# Editing an antibody Fv against an Actinomycetes regulator

Target, a predicted transcriptional regulator from Actinomycetes: MHGLGELEAAVMDVLWREQPLKVRDVLDRLETGKKLAYTTVMTVLDNLHRKGWVTRELEGKAYRYEPALSRAEAAARTVRDVLVSSGDPEAVLMHFAQSATERESELLRRALPKKKRSSAS

Starting antibody Fv: VH: EVQLVESGGGLVQPGGSLRLSCAASGFTFSDYIMNWVRQAPGKGLEWVGQIFPSTYDGTTHYAESVKGRFTISRDDSKNSLYLQMNSLKTEDTAVYYCARYSIRRRDGFYWGQGTTVTVSS VL: DIVMTQTPLSLSVTPGQPASISCKSSQSFEEILRALGPNWVLQKPGQSPQRLIYEASKRFSGVPDRFSGSGSGTDFTLKISRVEAEDVGVYYCMQIVDGLTFGQGTKLEIK

The predicted pose of the binder on its target:
């Protein structure tokens, strides 16, 4: 995911599978192959919150975290960020469209809103 | 101004108990991770343990050398941190410092003046 | 447990000269863990510890700019560009990732 480090991505995967979770709950579910400290997971969740990837609410007196975006929404955000940073998003979209499979073309047609063309389509 | 004032130190025999207090002022106590750090005569600094804010479930962590014997607690309504020390040993003889550790780090690391505990038969 | 190893353990410096203290950690501080990078603390004779550096390289408020921290991964350095008499004491690096643990300390003295 664009803008996420490896550990941040792992935490998001935990939360997309199960939510809401406290810091301890996320720590217990991480499968990283090495033991992580509580403060490390707390810091990751804090960074994700500041970046808008998760929301948190007090339940009782402790924070519980959940994704701000679905996995699909997050992936779409990454694609949009690539387009914005490309310097020529129209050219990028045209190349993608020209190389789209028949299935991809059909899905795009179904997903796009139906609007009449602008005066200069 | 930020102030941390430790009290409750004294002379105690091995196997005895003692309770230390740290009175805090000049900041929003309930927002901070609080720590106990000790220094034996002629030795370096040694962490004893920490307690998180209630927004992190009041999570506590202890150094292995004190686990099971020492208990950290806090009373946010009294801006006070406590260390209950049981089954004291001669190697627990030290100056005990209360230390505020900032969640935001930039403004947060302050030390008290210390209180002396002597464990001697 | 995270181990912090300081070198040298003792340092004698002529006033006005630079000083350098090394700290090696068993825990790597890369990417997200840079936000938890080690702190540096000074304990002057007869005083409680006082803060110097957080996140490996950032000075706490009120710390003179002759103090600088640097490093990444497992290797960190505290430098004093021009040592003054008031800089005498014991310097500790410390980790904040899994509880707190301190290096052995480096005693700085004036020649």
């Amino acid at each position: 995911m664009h803008g996420l480090g490896e550990l941040e991505a792992a935490v998001m995967d935990v939360l997309w599978r199960e939510q809401p979770l406290k810091v301890r709950d996320v720590l217990d579910r991480l499968e990283t192959g090495k033991k992580l400290a509580y403060t490390t997971v707390m810091t990751v969740l804090d960074n994700l919150h500041r970046k808008g990837w998760v929301t948190r609410e007090l339940e009782g007196k402790a924070y519980r975290y959940e994704p701000a975006l679905s996995r699909a929404e997050a992936a779409a955000r990454t694609v949009r960020d690539v387009l914005v940073s490309s310097g020529d998003p129209e050219a990028v979209l045209m190349h993608f469209a020209q190389s789209a499979t028949e299935r991809e073309s059909e899905l795009l047609r179904r997903a796009l809103p139906k609007k009449k063309r602008s005066s200069a389509s | 101004e930020v102030q941390l004032v430790e009290s409750g130190g004294g002379l105690v025999q091995p196997g005895g108990s003692l309770r230390l207090s740290c009175a805090a002022s000049g900041f929003t106590f309930s927002d901070y991770i609080m720590n106990w750090v000790r220094q034996a005569p002629g030795k370096g600094l040694e962490w004893v343990g920490q307690i998180f804010p209630s927004t992190y479930d009041g999570t506590t962590h202890y150094a292995e050398s004190v686990k099971g014997r020492f208990t950290i607690s806090r009373d946010d309504s009294k801006n006070s941190l406590y260390l209950q020390m049981n089954s004291l040993k001669t190697e627990d003889t030290a100056v005990y410092y209360c230390a505020r550790y900032s969640i935001r780090r930039r403004d947060g690391f302050y030390w008290g003046q210390g209180t002396t505990v002597t464990v001697s038969s | 447990d995270i181990v912090m190893t300081q070198t040298p353990l003792s340092l004698s410096v002529t006033p006005g000269q630079p000083a350098s203290i090394s700290c090696k950690s068993s825990q790597s501080f890369e990417e997200i863990l840079r936000a938890l990078g080690p702190n540096w603390v000074l304990q002057k004779p007869g005083q409680s510890p006082q803060r110097l550096i957080y996140e490996a390289s950032k000075r706490f408020s009120g710390v003179p700019d002759r103090f600088s921290g640097s490093g990444s991964g497992t290797d960190f350095t505290l430098k004093i560009s021009r040592v003054e008499a008031e800089d005498v004491g014991v310097y500790y690096c410390m980790q904040i990732v899994d509880g707190l643990t301190f290096g052995q300390g480096t005693k700085l003295e004036i020649k």

The site is largely helical, with an adjoining strand region. At the start, CDR-H2 meets target Lys22, Val23, Tyr38, Met42, Leu58 and Tyr63, while CDR-L1 lies against target Thr39, Thr40, Val44 and Asn47. Binder residues are labelled heavy or light and numbered sequentially along each chain.

All structures and outcomes here are computed rather than measured. Each candidate is compared with the working design, the best one so far.

## Light p.Leu36Ser

Light Leu36, in CDR-L1, rests against target Thr39. If we swap in serine, does the binder hold onto the target any differently?

Prediction: Yes, it loses much of its hold. No reliable bound structure emerges, but serine probably offers too little nonpolar surface to replace leucine.

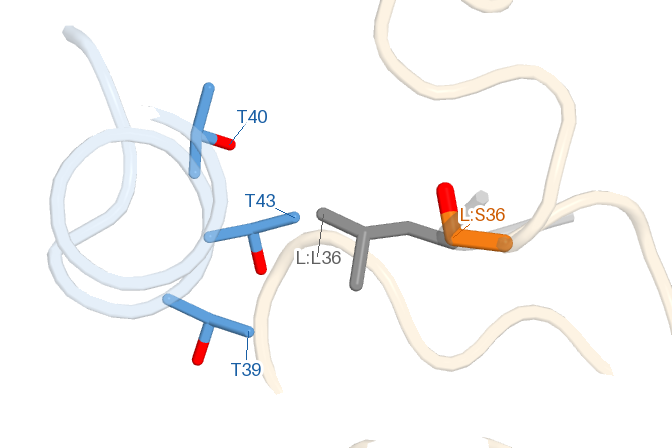
Light p.Leu36Ser beside target Thr39, Thr40 and Thr43, with the old side chain gray, the new one orange and the target's residues blue. Here and below, any dashes link polar atoms that lie close in one sampled model; the description keeps to bonds found in a majority of the models.

## Heavy p.Tyr56Trp

Heavy Tyr56, in CDR-H2, sits against target Val23, Met42 and Tyr63, and its backbone hydrogen-bonds to target Tyr38. Is tryptophan expected to enhance or reduce affinity?

Prediction: It is expected to reduce it. The binder cannot be placed with confidence, and the larger ring may fit this hydrophobic patch poorly.

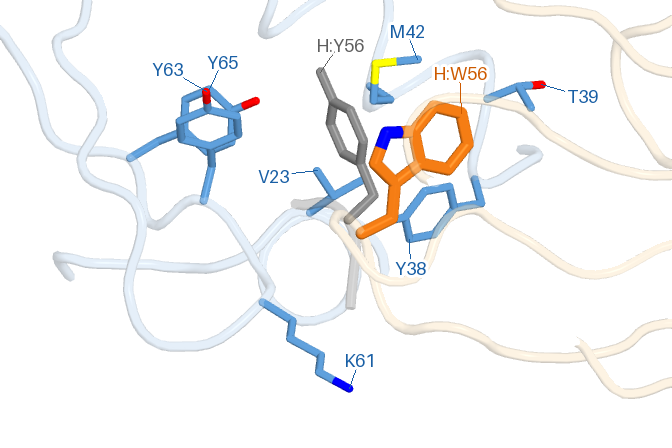
Heavy p.Tyr56Trp among target Val23, Tyr38, Met42 and Tyr63.

## Heavy p.Tyr56Ser

Serine removes the heavy Tyr56 ring that meets target Val23, Met42 and Tyr63. Does this candidate still hold on as well as before?

Prediction: No, it holds on far less well. Its placement is uncertain too, but losing the aromatic surface appears to cost more than enlarging it.

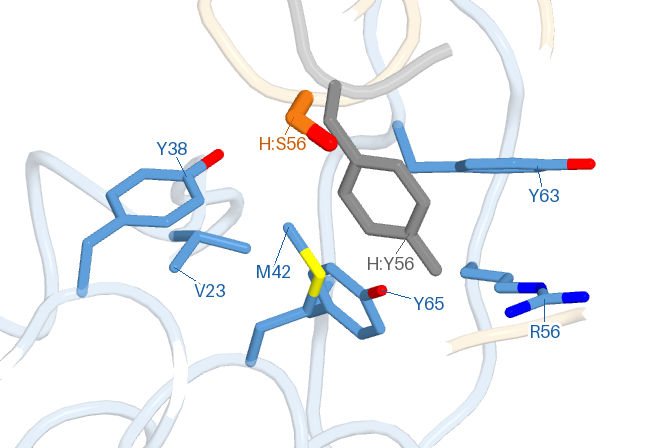
Heavy p.Tyr56Ser among target Val23, Tyr38, Met42 and Tyr63.

## Light p.Leu36Gln

Light Leu36, touching target Thr39, becomes a similarly sized but polar glutamine. How would you describe the impact on binding?

Prediction: Strongly negative, most likely. There is no dependable structure to inspect, though the result suggests that bulk alone cannot replace leucine's branched, nonpolar tip.

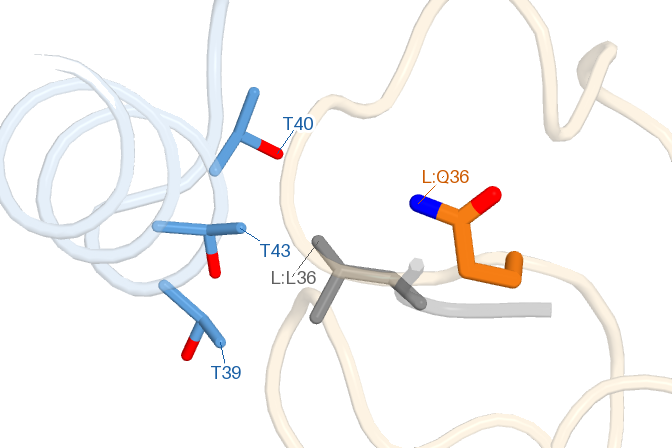
Light p.Leu36Gln, laid onto the working design's pose, beside target Thr39, Thr40 and Thr43.

## Light p.Gly37Ser

Light Gly37, in CDR-L1, makes no consistent contact with the target. Weaker or stronger: the binder with serine here?

Prediction: Stronger, and this becomes the working design. Serine makes no consistent contact either, but its surroundings shift. Light Leu33 moves from target Thr40 to Val44, light Ile32 leaves target Val44 and Asn47, and the light Val97 backbone gains a hydrogen bond to target Thr39. Replacing flexible glycine may favor a different loop shape.

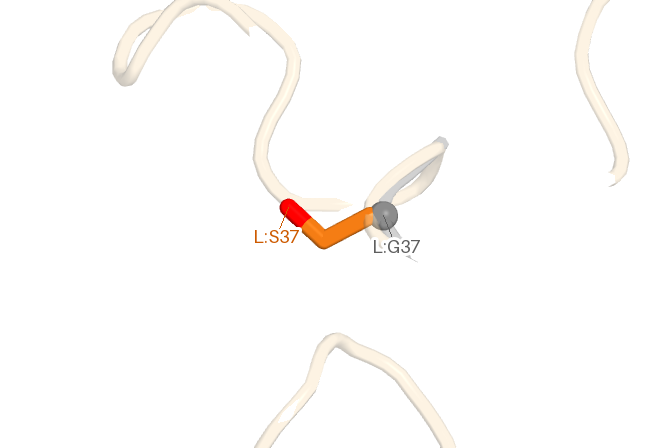
Light p.Gly37Ser, with no target residue near enough to draw.

## Light p.Ile32Asn

Light Ile32, in CDR-L1, now lies against target Glu8. What is the expected binding outcome of changing it to asparagine?

Prediction: Probably unchanged binding, so the working design stays. Asparagine only grazes target Gly5 and Asn47, suggesting that the isoleucine contact contributes little.

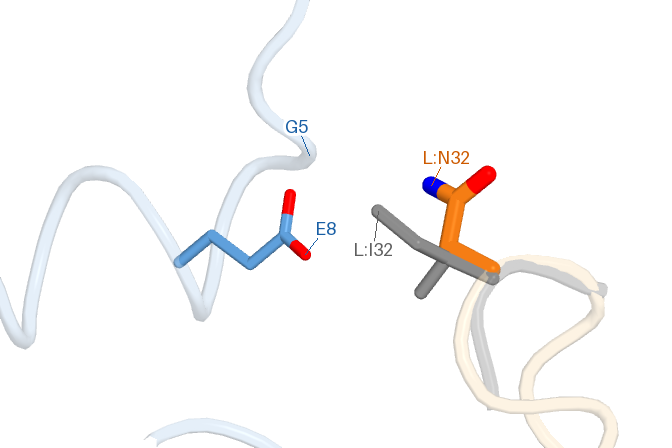
Light p.Ile32Asn near target Gly5 and Glu8.

## Heavy p.Ser54Ala / light p.Ile32Asn

Heavy Ser54, in CDR-H2, brushes target Lys61 and Ala62, while light Ile32 meets target Glu8. If we swap in alanine and asparagine respectively, does the binder hold on any differently?

Prediction: Yes, it holds on better, and both edits are carried forward. Alanine keeps the same faint contacts, asparagine has no lasting ones, and heavy Thr55 leaves target Leu58. These contacts do not explain the gain. Since the light edit alone is neutral, the cause may be alanine or the pairing.

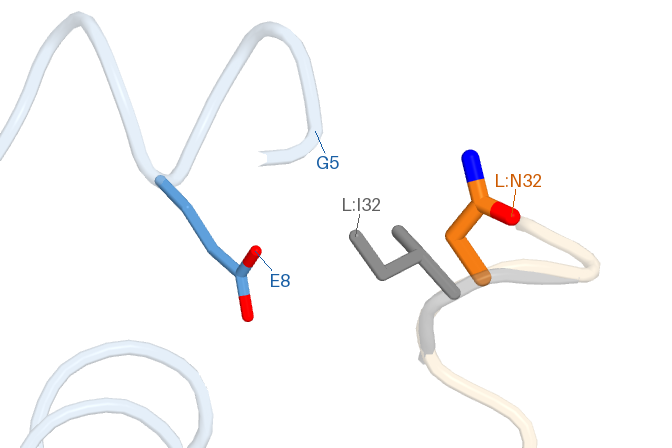
Light p.Ile32Asn near target Gly5 and Glu8.

## Heavy p.Ala54Asp

Heavy Ala54 just reaches target Lys61 and Ala62. Is aspartate expected to be affinity-enhancing or affinity-reducing?

Prediction: Expected to be neither, so alanine stays. Aspartate lies against target Lys61 and forms a salt bridge with it, and light Glu30 gains another with target Lys34. The cost of stripping water from these charges may offset their attraction.

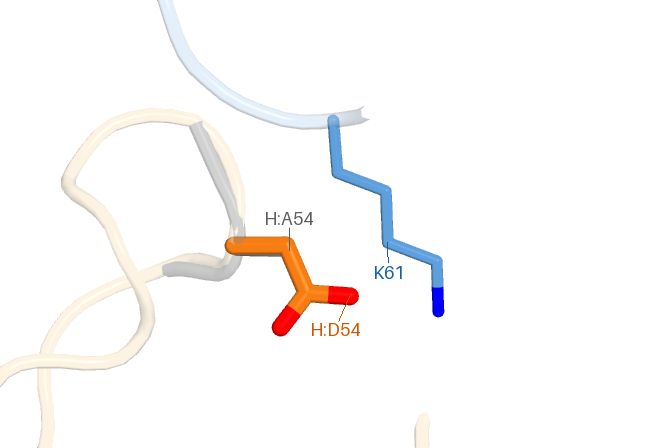
Heavy p.Ala54Asp beside target Lys61.

## Heavy p.Ile33Ser

Heavy Ile33, in CDR-H1, only grazes target Met42. With serine here, does the binder still hold on as well as before?

Prediction: No, it holds on much less well. No convincing bound arrangement is found. Isoleucine may support the neighboring binding loops despite its slight direct contact.

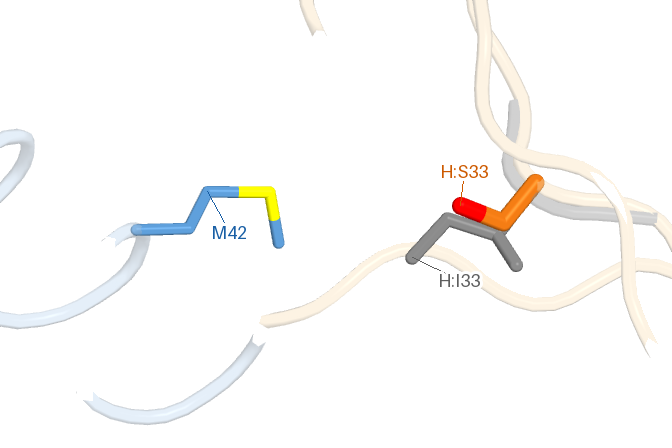
Heavy p.Ile33Ser near target Met42.

## Heavy p.Ile33Thr

Threonine keeps the branching of heavy Ile33, at the edge of target Met42, but is smaller and polar. How would you describe its impact on binding?

Prediction: Very negative, most likely. Threonine makes no lasting contact. Heavy Thr55 gains contact with target Leu58 and a backbone hydrogen bond with target Lys61, but heavy His61 leaves target Tyr38 and heavy Arg104 leaves target Arg50. Both replacements point to a need for nonpolar bulk here.

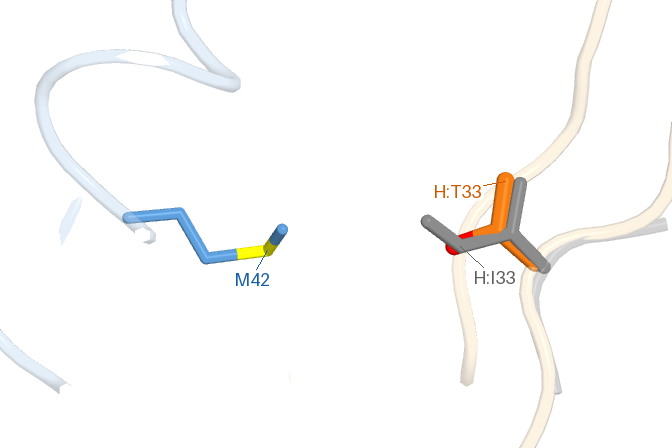
Heavy p.Ile33Thr near target Met42.

## Light p.Leu36Glu

In the working design, light Leu36 nestles against target Thr40 and Thr43. Weaker or stronger: the binder with glutamate here?

Prediction: Much weaker, with no trustworthy placement. These threonines offer no positive charge, so burying a carboxylate against them is probably costly.

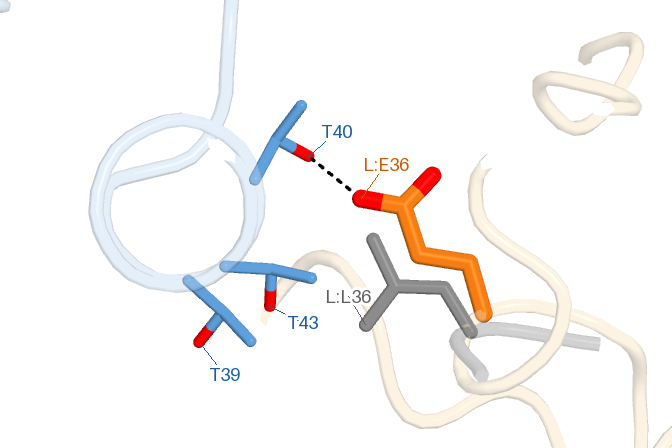
Light p.Leu36Glu beside target Thr39, Thr40 and Thr43.

## Heavy p.Ile103Glu

Heavy Ile103, in CDR-H3, skims target Thr39, Met42 and Thr43. What is the expected binding outcome of glutamate here?

Prediction: Probably greatly diminished binding. Glutamate finds no steady partner and heavy Arg104 leaves target Arg50, although heavy Thr55 and light Asp98 gain contacts with target Leu58 and Ala37, respectively. A charge likely suits this uncharged stretch of helix poorly.

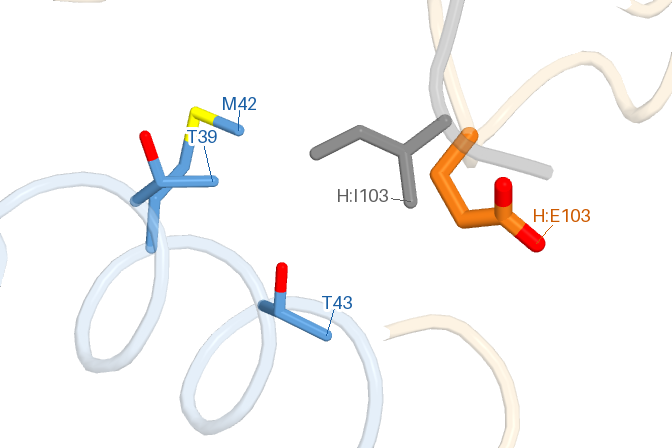
Heavy p.Ile103Glu near target Thr39, Met42 and Thr43.

## Heavy p.Thr55Gln / heavy p.Tyr56Trp

Heavy Thr55 touches target Tyr63, and their backbones share a hydrogen bond. Heavy Tyr56 meets target Val23, Tyr38, Met42 and Tyr63. If we swap in glutamine and tryptophan, does the binder hold on any differently?

Prediction: Yes, its hold weakens sharply. Glutamine merely brushes target Lys61 and Ala62, while tryptophan lies on target Tyr38, Thr39 and Met42. Heavy Phe52 leaves target Met42, and the heavy Asp57 salt bridge moves from target Lys22 to Arg24. New light-chain contacts with target Thr39 and Asn47 do not compensate. Losing the backbone pairing may matter, though tryptophan alone already harms the starting design.

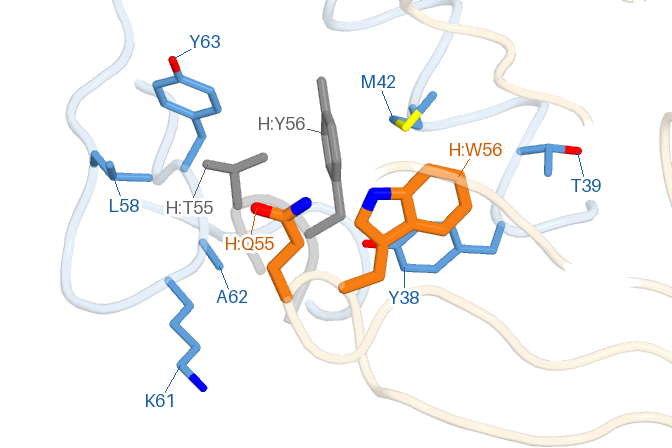
Heavy p.Thr55Gln / heavy p.Tyr56Trp among target Tyr38, Thr39, Met42, Lys61, Ala62 and Tyr63.

## Heavy p.Thr59Trp / light p.Ile96Asn

Heavy Thr59, in CDR-H2, leans on target Tyr38, and light Ile96, in CDR-L3, just reaches target Thr39. Is this pair of edits expected to enhance or reduce affinity?

Prediction: It is expected to reduce it greatly, and the bound structure is unresolved. Tryptophan may crowd target Tyr38, or asparagine may remove nonpolar support, but the two effects cannot be separated.

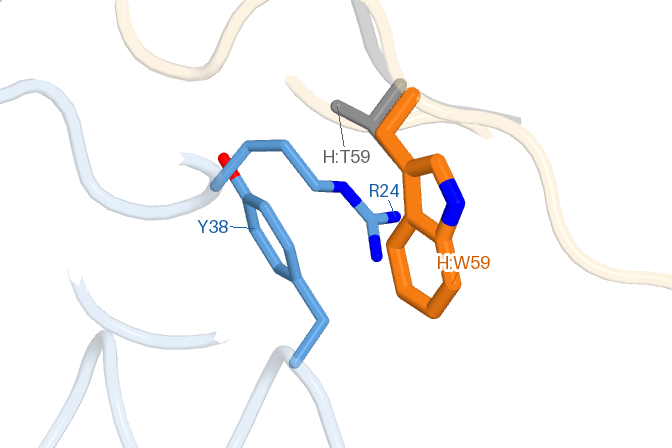
Heavy p.Thr59Trp near target Arg24 and Tyr38.

## Light p.Leu36Ile

Light Leu36, against target Thr40 and Thr43, becomes its isomer isoleucine. Does this candidate still hold on as well as before?

Prediction: No, it holds on far less well. Isoleucine makes no consistent contact, and heavy Arg104 leaves target Arg50. Added contacts with target Ala37, Thr40 and Leu58 do not make up the loss. With serine, glutamine and glutamate also disfavored, this position seems to need leucine's shape as well as its hydrophobicity.

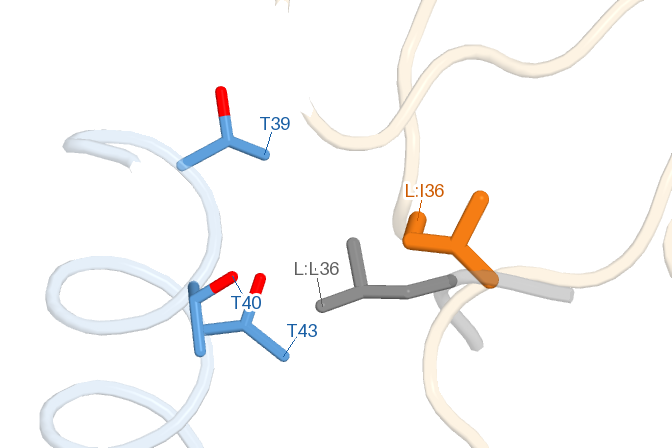
Light p.Leu36Ile beside target Thr39, Thr40 and Thr43.

## Heavy p.Asp57Glu

Heavy Asp57, in CDR-H2, lies against target Lys22 and forms a salt bridge with it. Glutamate keeps the charge and adds one methylene. How would you describe the impact on binding?

Prediction: Positive, most likely, and the edit joins the working design. Glutamate gives up the salt bridge but touches target Lys22, Arg24 and Tyr38, hydrogen-bonding to the Arg24 backbone and to Tyr38. Heavy Tyr56 gains a hydrogen bond to target Arg56, heavy Ala54 settles on target Lys61, and light Asp98 meets target Ala37. The extra reach probably lets the carboxylate find better partners.

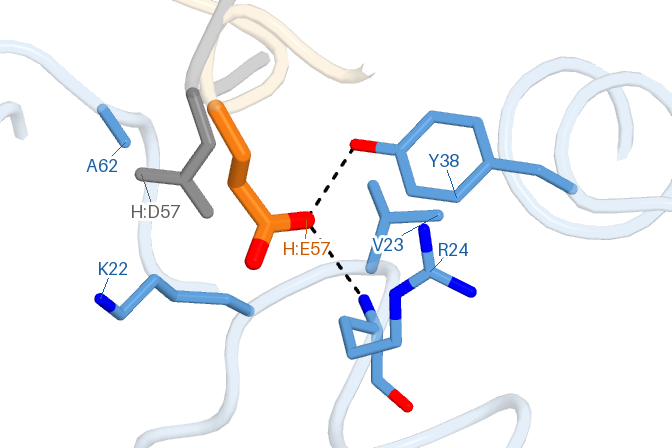
Heavy p.Asp57Glu among target Lys22, Val23, Arg24 and Tyr38.

## Heavy p.Ser54Ala / heavy p.Asp57Glu / light p.Ile32Asn / light p.Gly37Ser

The best design overall carries these four edits. It is predicted to bind far better than the start, with moderate confidence in the modelled interface.

Final sequence: VH: EVQLVESGGGLVQPGGSLRLSCAASGFTFSDYIMNWVRQAPGKGLEWVGQIFPATYEGTTHYAESVKGRFTISRDDSKNSLYLQMNSLKTEDTAVYYCARYSIRRRDGFYWGQGTTVTVSS VL: DIVMTQTPLSLSVTPGQPASISCKSSQSFEENLRALSPNWVLQKPGQSPQRLIYEASKRFSGVPDRFSGSGSGTDFTLKISRVEAEDVGVYYCMQIVDGLTFGQGTKLEIK

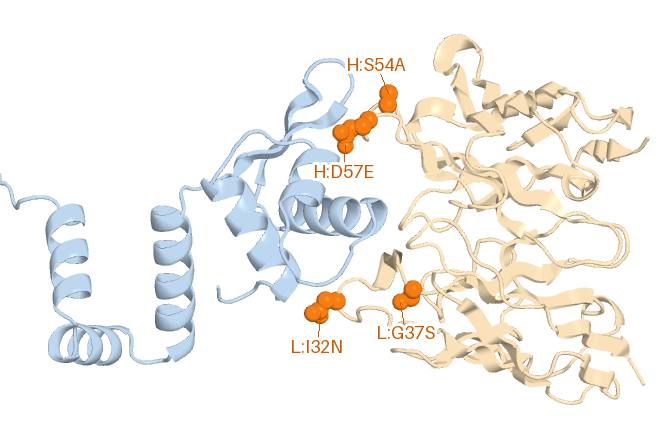
The whole final complex, with the target pale blue, the binder pale orange and the side chains that differ from the start as orange spheres.

## What this target wants from a binder

The predictions favor an interface centered on CDR-H2. Aromatic heavy Phe52 and Tyr56 cover target Tyr38 and Met42, heavy Thr59 and His61 also flank target Tyr38, and heavy Thr55 pairs with the target Tyr63 backbone. Heavy position 57 favors glutamate's reach over aspartate's. In CDR-H3, heavy Arg104 bonds with target Asp46 and Asn47, though it sits near the like-charged target Arg50.

On the light chain, they favor leucine at position 36 against target Thr40 and Thr43, and serine over glycine at position 37. Light position 32 accepts isoleucine or asparagine, much as heavy position 54 accepts alanine or aspartate.

They argue against shrinking or enlarging heavy Tyr56, replacing light Leu36 even with its isomer, and putting small polar residues at heavy Ile33 or a negative charge at heavy Ile103, however slight those isoleucines' contacts appear.